# Interface mutations in a nanobody designed against UPF0250 protein Galf_2081

The starting design is a nanobody (VHH) modelled with all three CDR loops against Galf_2081, a UPF0250 protein from Betaproteobacteria. All structures and effects on binding described here are computed rather than measured.

Target sequence: MNTTPQMPVIPESESLVEYPSDFPLKIFGLQHPELAQCVLEVVTRHAPDFEAASMEMRASKTAKYISLTCTIRATSRKQLDAVYQDLVDHPLVKMVL

Starting nanobody: QLQLVESGGGLVQAGGSMRLSCAASGTGTIGYFGWHRQAPGKQRELVARIDRFGTTYDDSVKGRFTISRDNTKNTVYLQMNSLKVEDTAVYYCAALAVDYGDGFEIIDYWGQGTQVTVSS

The two are predicted to dock like this:
């Protein structure tokens, strides 16, 4: 079967995101005891209503990486860009989807 | 599994232009695409990167190179203008992706590379 890989894109002219909305950030990072706390601090700084207990966590198959899902109440493209940038700048974070 | 296929390299005179293409096929969720290059005797270096929120360029190519994406074809381009002899290198398309199956894994994918030669 032919399949097309996906890269999520939010360009201003082509965005389908309505604000405010629940937006699931998927953060992939190195297996490290501090990763979840670092991500929580960044997310809460940009989305103060985020509840830590709602964060979902899974280890990768090789246990080299962790996936964290933080569903935030996104209020603007500016907020999304800022939280995304702070997350990808963190040394333990490999990518944010 | 992703496969990346580059095209568009070749010989060009200094001051000229060239467009590289990279087509992605297969499965996975791509976090970002990048173009890297490796000149003889040098380390591979990032040239340009595109992710969901924007683009990043190495200082040596800013204003001359443009990375772009065709969302309908999962194809990434590198438009190279005002080429210099120093741009001579093998250019590689790369993607960082999540491969979902039973669990997940993060994988770097690379194309085979395409030679760009800029003659004076």
């Amino acid at each position: 079967m032919n399949t097309t890989p996906q890269m999520p894109v939010i360009p201003e002219s082509e965005s389908l995101v309505e604000y405010p909305s629940d937006f699931p950030l998927k953060i992939f990072g190195l297996q490290h005891p501090e990763l979840a706390q670092c991500v929580l601090e960044v997310v809460t700084r940009h989305a103060p209503d985020f509840e830590a207990a709602s964060m979902e966590m899974r280890a990768s198959k090789t246990a080299k990486y962790i996936s964290l899902t933080c569903t935030i109440r996104a209020t603007s493209r500016k907020q999304l860009d800022a939280v995304y940038q702070d997350l990808v700048d963190h040394p333990l974070v490999k990518m944010v989807l | 599994q992703l496969q990346l296929v580059e095209s568009g390299g070749g010989l060009v005179q200094a001051g000229g232009s060239m467009r590289l293409s990279c087509a992605a096929s297969g499965t996975g969720t791509i976090g970002y695409f990048g173009w890297h290059r490796q000149a003889p005797g040098k380390q591979r270096e990032l040239v340009a990167r595109i992710d969901r929120f924007g683009t990043t360029y190495d200082d040596s190519v800013k204003g001359r190179f443009t990375i772009s994406r065709d969302n309908t074809k999962n194809t990434v381009y590198l438009q190279m203008n005002s080429l210099k002899v120093e741009d001579t290198a093998v250019y590689y398309c790369a993607a960082l992706a999540v491969d979902y199956g039973d669990g997940f894994e993060i994988i770097d994918y690379w194309g085979q590379g395409t030679q760009v030669t800029v003659s004076s």

Numbering is sequential along each chain and follows no antibody scheme. In CDR3, Phe104 lies against target Phe28, Arg58 to Ser60 and Tyr65 to Ser67, while Leu96, Val98 and Ile106 cover the neighboring strand surface around target Met95. In CDR2, Asp51, Arg52 and Phe53 gather at the target's helical Tyr84. CDR1 and nearby framework residues meet the target's N-terminal segment. This design is the first lead.

## F53M and F104W

This pair is predicted to be tolerated, leaving the lead unchanged. Met53 keeps target Asp81 and Tyr84 but trades Ile10 for Gln85. Trp104 retains the phenylalanine's contacts and adds a hydrogen bond to the backbone of target Ala59. Binder Asp51 loses its hold on target Tyr84, so gains and losses may cancel.

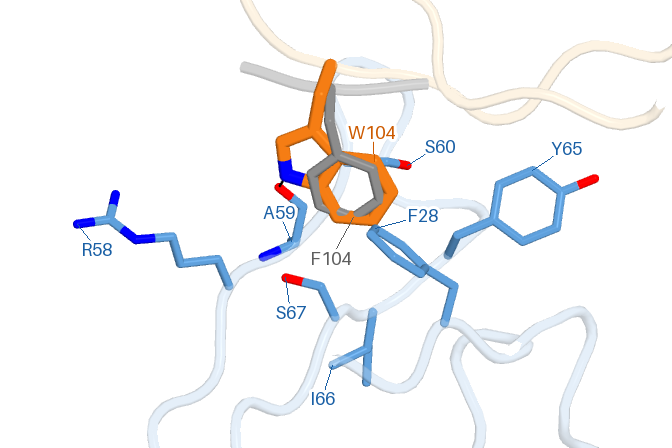
F104W beside target Phe28, Ala59 and Tyr65, with the old side chain gray, the new one orange and target residues blue. In every panel, a dashed line is a polar contact in that particular model; the text follows the consensus of the predictions, so the two can differ.

## G26Q, G31M, F53W and E105L

Together these mutations are predicted to diminish binding sharply. The mutant cannot be placed reliably, so its contacts are unknown. Leu105 cannot reproduce the glutamate's hydrogen bonds to target Thr62, and added bulk at the other positions may crowd the interface.

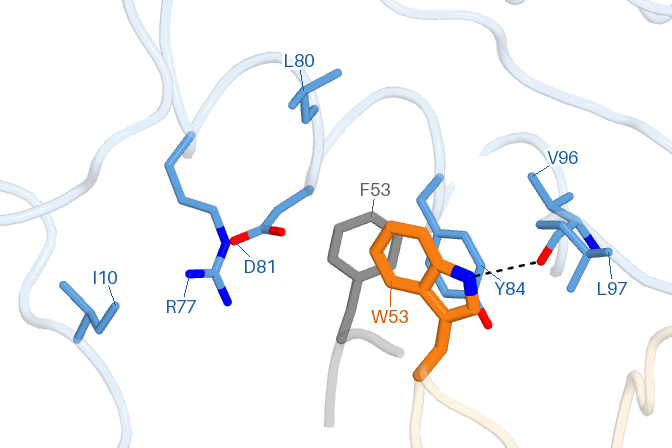
F53W near target Ile10, Asp81 and Tyr84.

## T29S, G31S, G103Q and F104G

This mutant is a much poorer predicted binder, with no dependable binding geometry. Removing the Phe104 ring from its broad site on the target strands is a plausible cause, although replacing glycines 31 and 103 could also restrict the binder's loops.

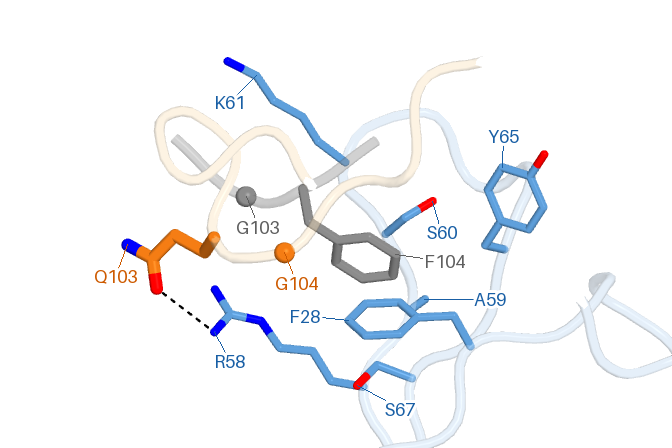
F104G and G103Q with target Phe28, Arg58, Lys61 and Tyr65.

## T27N, T29I, D51I and I106W

The combination is computed to be highly unfavorable and yields no trustworthy complex. Tryptophan may be too large where Ile106 meets target Phe28, Tyr65 and Met95, and Ile51 lacks the aspartate's means of hydrogen bonding to target Tyr84.

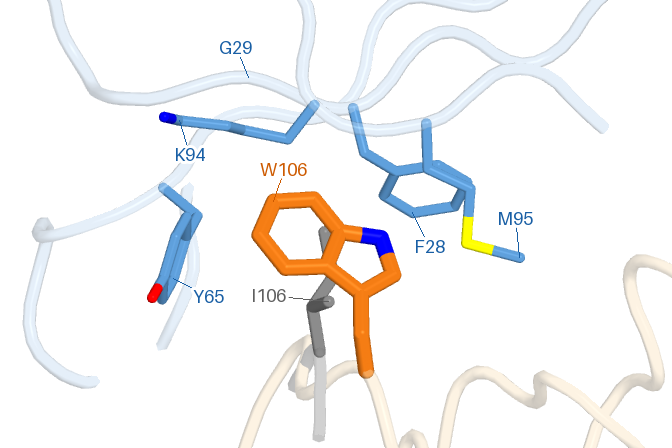
I106W among target Phe28, Tyr65, Lys94 and Met95.

## R52L, F53M, D102G and F104W

These changes are predicted to be tolerated but are not carried forward. Leu52 keeps target Ile10 and Tyr84 while giving up Pro8, Phe23 and a hydrogen bond to Leu97. Met53 extends along the target helix to Val88, and Trp104 again bonds to target Ala59, perhaps compensating. Position 102 only grazes target Lys61 with either residue.

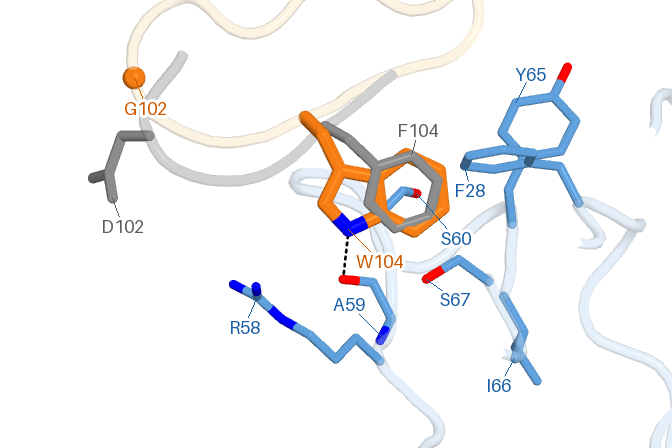
F104W and D102G with target Phe28, Ala59 and Tyr65.

## G31M, I50V, D51F and I106T

This set is predicted to be severely damaging, and the nanobody's placement becomes uncertain. Met31 and Phe51 add bulk near target Met95 and Tyr84, respectively, while Thr106 puts a smaller, polar group on a hydrophobic patch. Any of these could contribute.

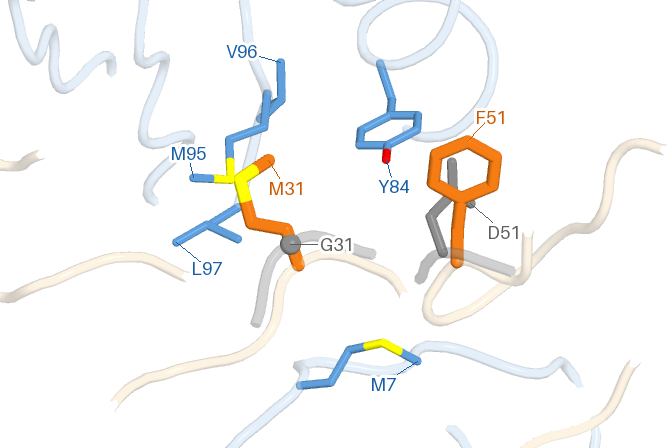
D51F and G31M, laid onto the earlier design's pose, near target Met7, Tyr84 and Met95.

## F53L, A97Y, Y100W and F104M

The mutant is a far poorer predicted binder than the current lead. No reliable structure is available to explain this. It removes aromatic rings from two well-engaged positions, 53 and 104, and enlarges two CDR3 residues that only skim the target.

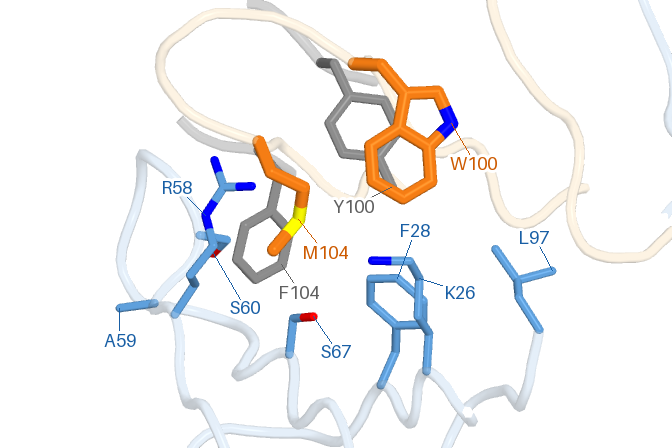
F104M and Y100W with target Lys26, Phe28, Arg58 and Leu97.

## F53L and F104Q

These two mutations are predicted to diminish binding. Leu53 contacts target Asp81, Tyr84 and Gln85, much as the tolerated methionine does. Gln104, however, only brushes the site that phenylalanine fills, making loss of that flat, nonpolar ring the likelier cause.

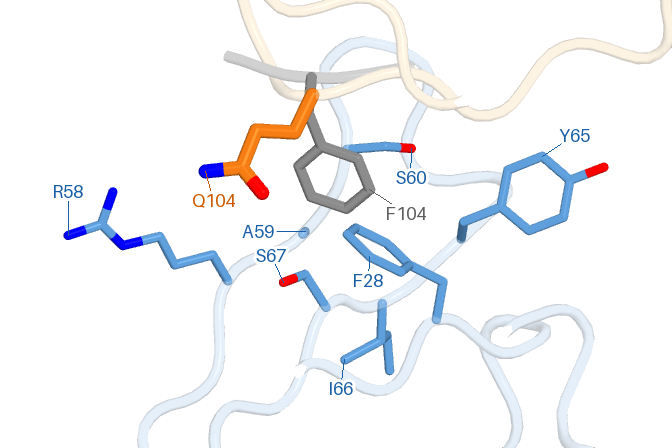
F104Q beside target Phe28, Arg58, Ser60 and Ser67.

## R52T and I106T

This pair is computed to be strongly unfavorable. Of the arginine's partners, Thr52 retains only target Pro8. Thr106 keeps target Tyr65 but loses Phe28 and Met95. Threonine seems too short or polar for these sites, though the two effects cannot be separated.

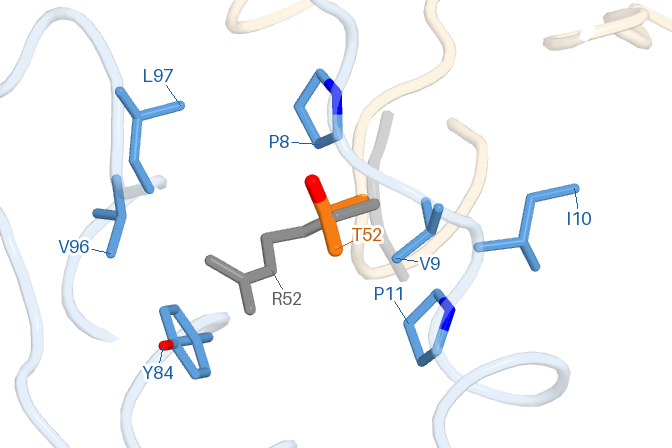
R52T near target Pro8, Ile10, Tyr84 and Leu97.

## T29G, R52Y, Y100L and E105V

These mutations are predicted to diminish binding greatly, leaving no credible pose. Gly29 has no side chain to rest on target Leu97, Val105 has no polar tip for target Thr62, and a rigid tyrosine may fit poorly in place of the flexible Arg52.

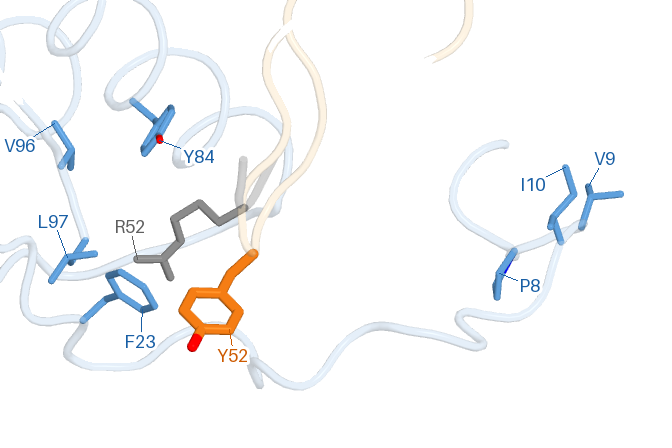
R52Y among target Pro8, Ile10, Phe23 and Tyr84.

## R52L, F53G, D102H and F104L

This combination is predicted to be very damaging, and its orientation on the target is unresolved. Because R52L is tolerated in an earlier mutant, suspicion falls mainly on stripping side chain 53 from the target helix and losing the ring at 104. His102 is not excluded.

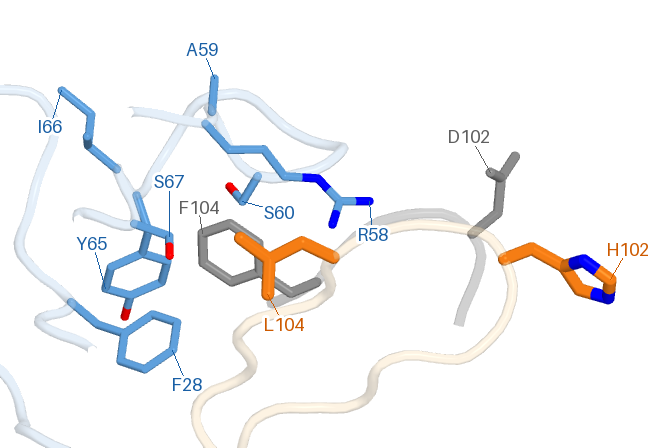
F104L and D102H with target Phe28, Ser60 and Tyr65.

## R52L and F53M

The double mutant is computed to be about neutral, and the lead stays. Leu52 touches target Ile10 and Tyr84, and Met53 lies along target Asp81, Tyr84, Gln85 and Val88. Nonpolar contact may offset the hydrogen bonds lost from binder positions 51 and 52.

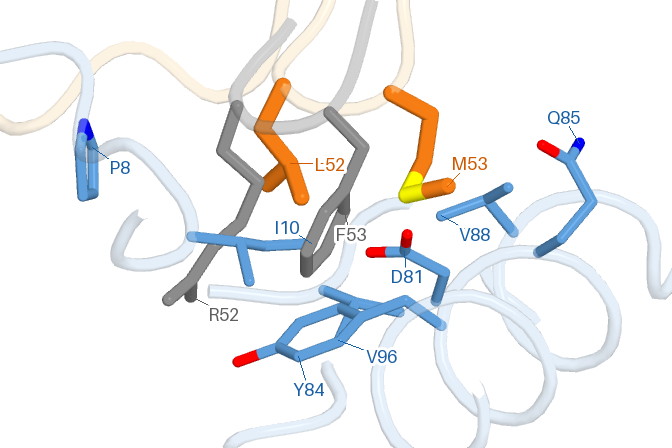
R52L and F53M against target Ile10, Asp81, Tyr84 and Val88.

## I50V and D51E

These conservative mutations are predicted to be tolerated and are not retained. Val50 loses a marginal contact with target Met7. Glu51 gives up the hydrogen bond to target Tyr84 and only just reaches Val88, suggesting that this bond is dispensable.

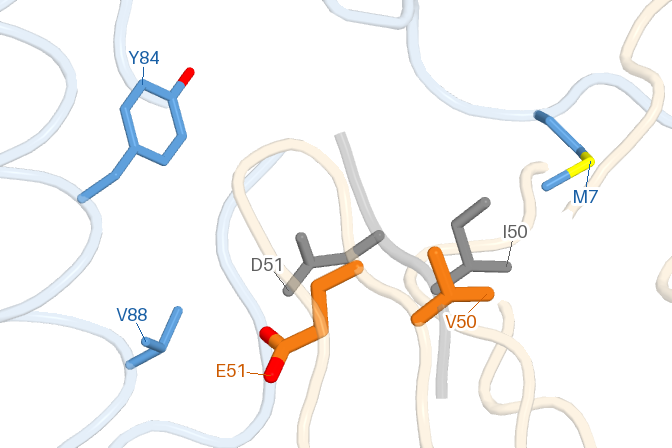
D51E and I50V with target Met7, Tyr84 and Val88.

## T29I, F53M, F104W and I106L

This set is predicted to boost binding, and the mutant becomes the current lead. Ile29 offers target Leu97 a more hydrophobic partner, Met53 stays on target Asp81 and Tyr84, and Trp104 adds its bond to the target's Ala59 backbone. Leu106 keeps target Phe28, Tyr65 and Met95 and also reaches Lys94. Elsewhere, binder Tyr32 settles against target Met95, while some contacts with the target's N-terminal segment lapse.

Since F53M with F104W is neutral, the gain probably involves T29I, I106L or their interplay with that pair.

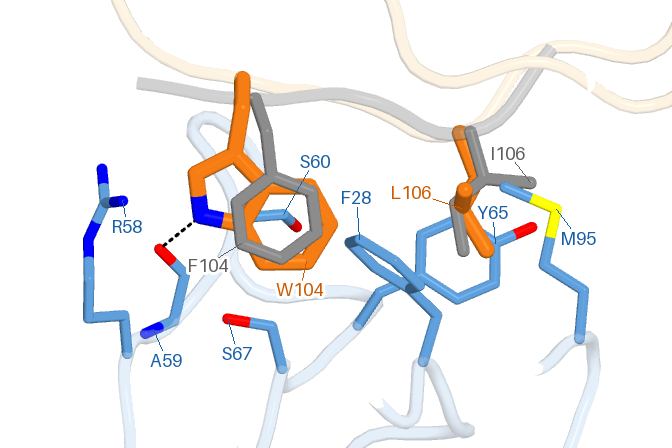
F104W and I106L against target Phe28, Ala59, Tyr65 and Met95.

## R52Y and W104I

Relative to the new lead, this mutant is a much poorer predicted binder and cannot be positioned with confidence. Isoleucine supplies neither the indole's broad face nor its hydrogen bond to target Ala59. Tyr52 may also disturb the arginine's site at target Pro8, Ile10, Tyr84 and Leu97.

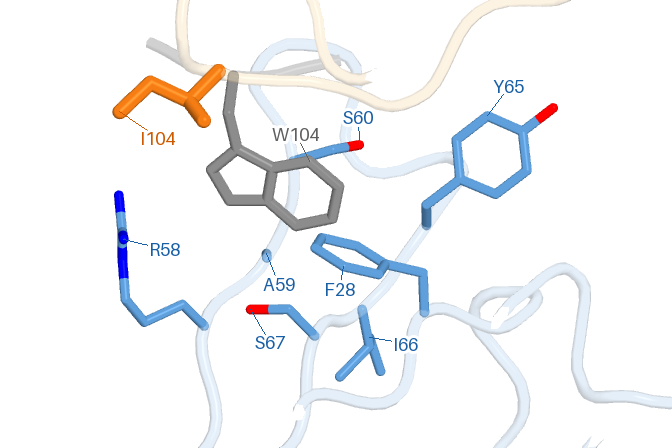
W104I, laid onto the earlier design's pose, beside target Phe28, Ala59 and Tyr65.

## G26S and G28V

These CDR1 mutations are computed to be unfavorable. Both glycines lightly touch the target's N-terminal segment, whereas neither replacement holds a steady contact. The nanobody shifts, separating Tyr32 from target Met95 and Leu106 from target Phe28. The glycines may permit a loop shape that supports these more distant contacts.

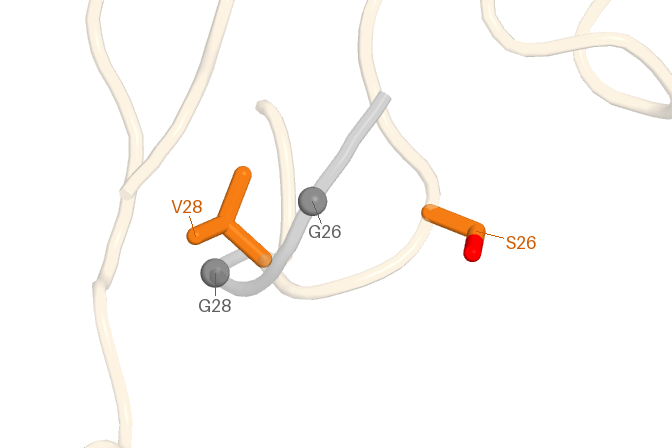
G26S and G28V, with the old binder laid onto the new pose and no target residue close enough to draw.

## D102G and L106I

This pair is predicted to diminish binding. Gly102 loses the backbone hydrogen bond that Asp102 makes to target Lys61 in the current lead. Restoring Ile106 forfeits target Lys94, and binder Tyr32 leaves target Met95. The result fits a preference for leucine's shape at 106, but D102G may share responsibility.

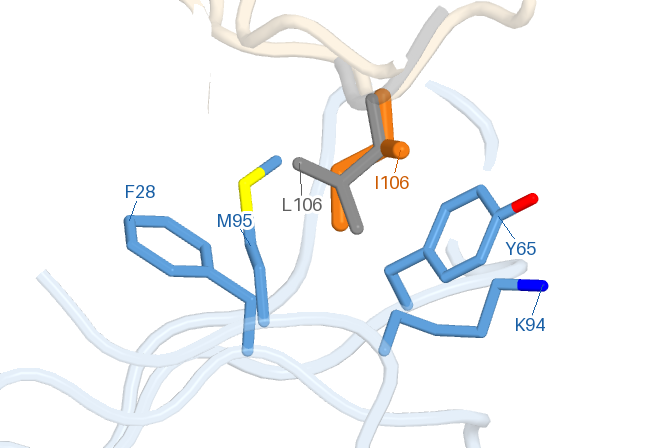
L106I among target Phe28, Tyr65, Lys94 and Met95.

## Y32I and G54R

These mutations are predicted to be advantageous, and both are carried forward. Ile32 preserves the hydrophobic contact with target Met95. Where Gly54 has no steady partner, Arg54 forms a salt bridge with Asp89 on the target helix. The pose shifts, and binder Arg52 leaves target Leu97. The new charge pair is an attractive explanation, although neither mutation is tested alone.

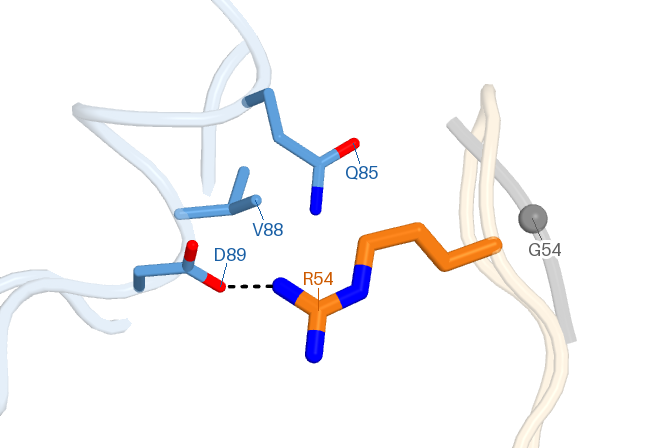
G54R near target Gln85, Val88 and Asp89, with the old binder laid onto the new pose.

## The design with T29I, Y32I, F53M, G54R, F104W and I106L

This last lead is the best design overall. It is a far better predicted binder than the start, with a confidently modelled interface.

Final sequence: QLQLVESGGGLVQAGGSMRLSCAASGTGIIGIFGWHRQAPGKQRELVARIDRMRTTYDDSVKGRFTISRDNTKNTVYLQMNSLKVEDTAVYYCAALAVDYGDGWELIDYWGQGTQVTVSS

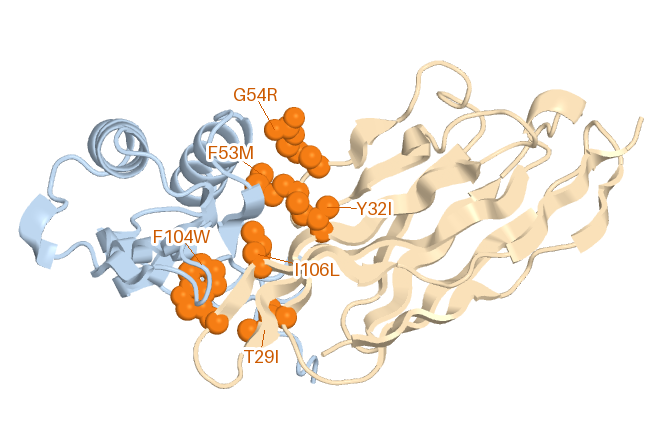
The whole final complex, with the target pale blue, the binder pale orange and side chains that differ from the start as orange spheres.

## What the predictions favor

The predictions favor a large aromatic residue at binder position 104, against target Phe28, Arg58 to Ser60 and Tyr65 to Ser67. Phenylalanine and tryptophan both serve, with tryptophan adding a hydrogen bond to the target backbone. Nearby, they favor hydrophobic side chains at binder positions 32, 96, 98 and 106 around target Met95, with leucine the likely preference at 106. The best design also places Ile29 on target Leu97, and its Glu105 and Asp102 backbone hydrogen bond to the target's Ser60 to Thr62 loop.

On the target helix, phenylalanine or methionine at binder position 53 covers Asp81 and Tyr84, and arginine at 54 complements Asp89. Position 52 accepts arginine or, alongside Met53, leucine.

The clearest thing to avoid is a nonaromatic residue at 104, as every mutant carrying one is a poorer predicted binder. The predictions also disfavor mutants with threonine or tryptophan at 106, threonine or tyrosine at 52, nonpolar residues at 105, or replacements for CDR1 glycines 26, 28 and 31. Each of these appears only alongside other mutations, so its individual cost remains an inference.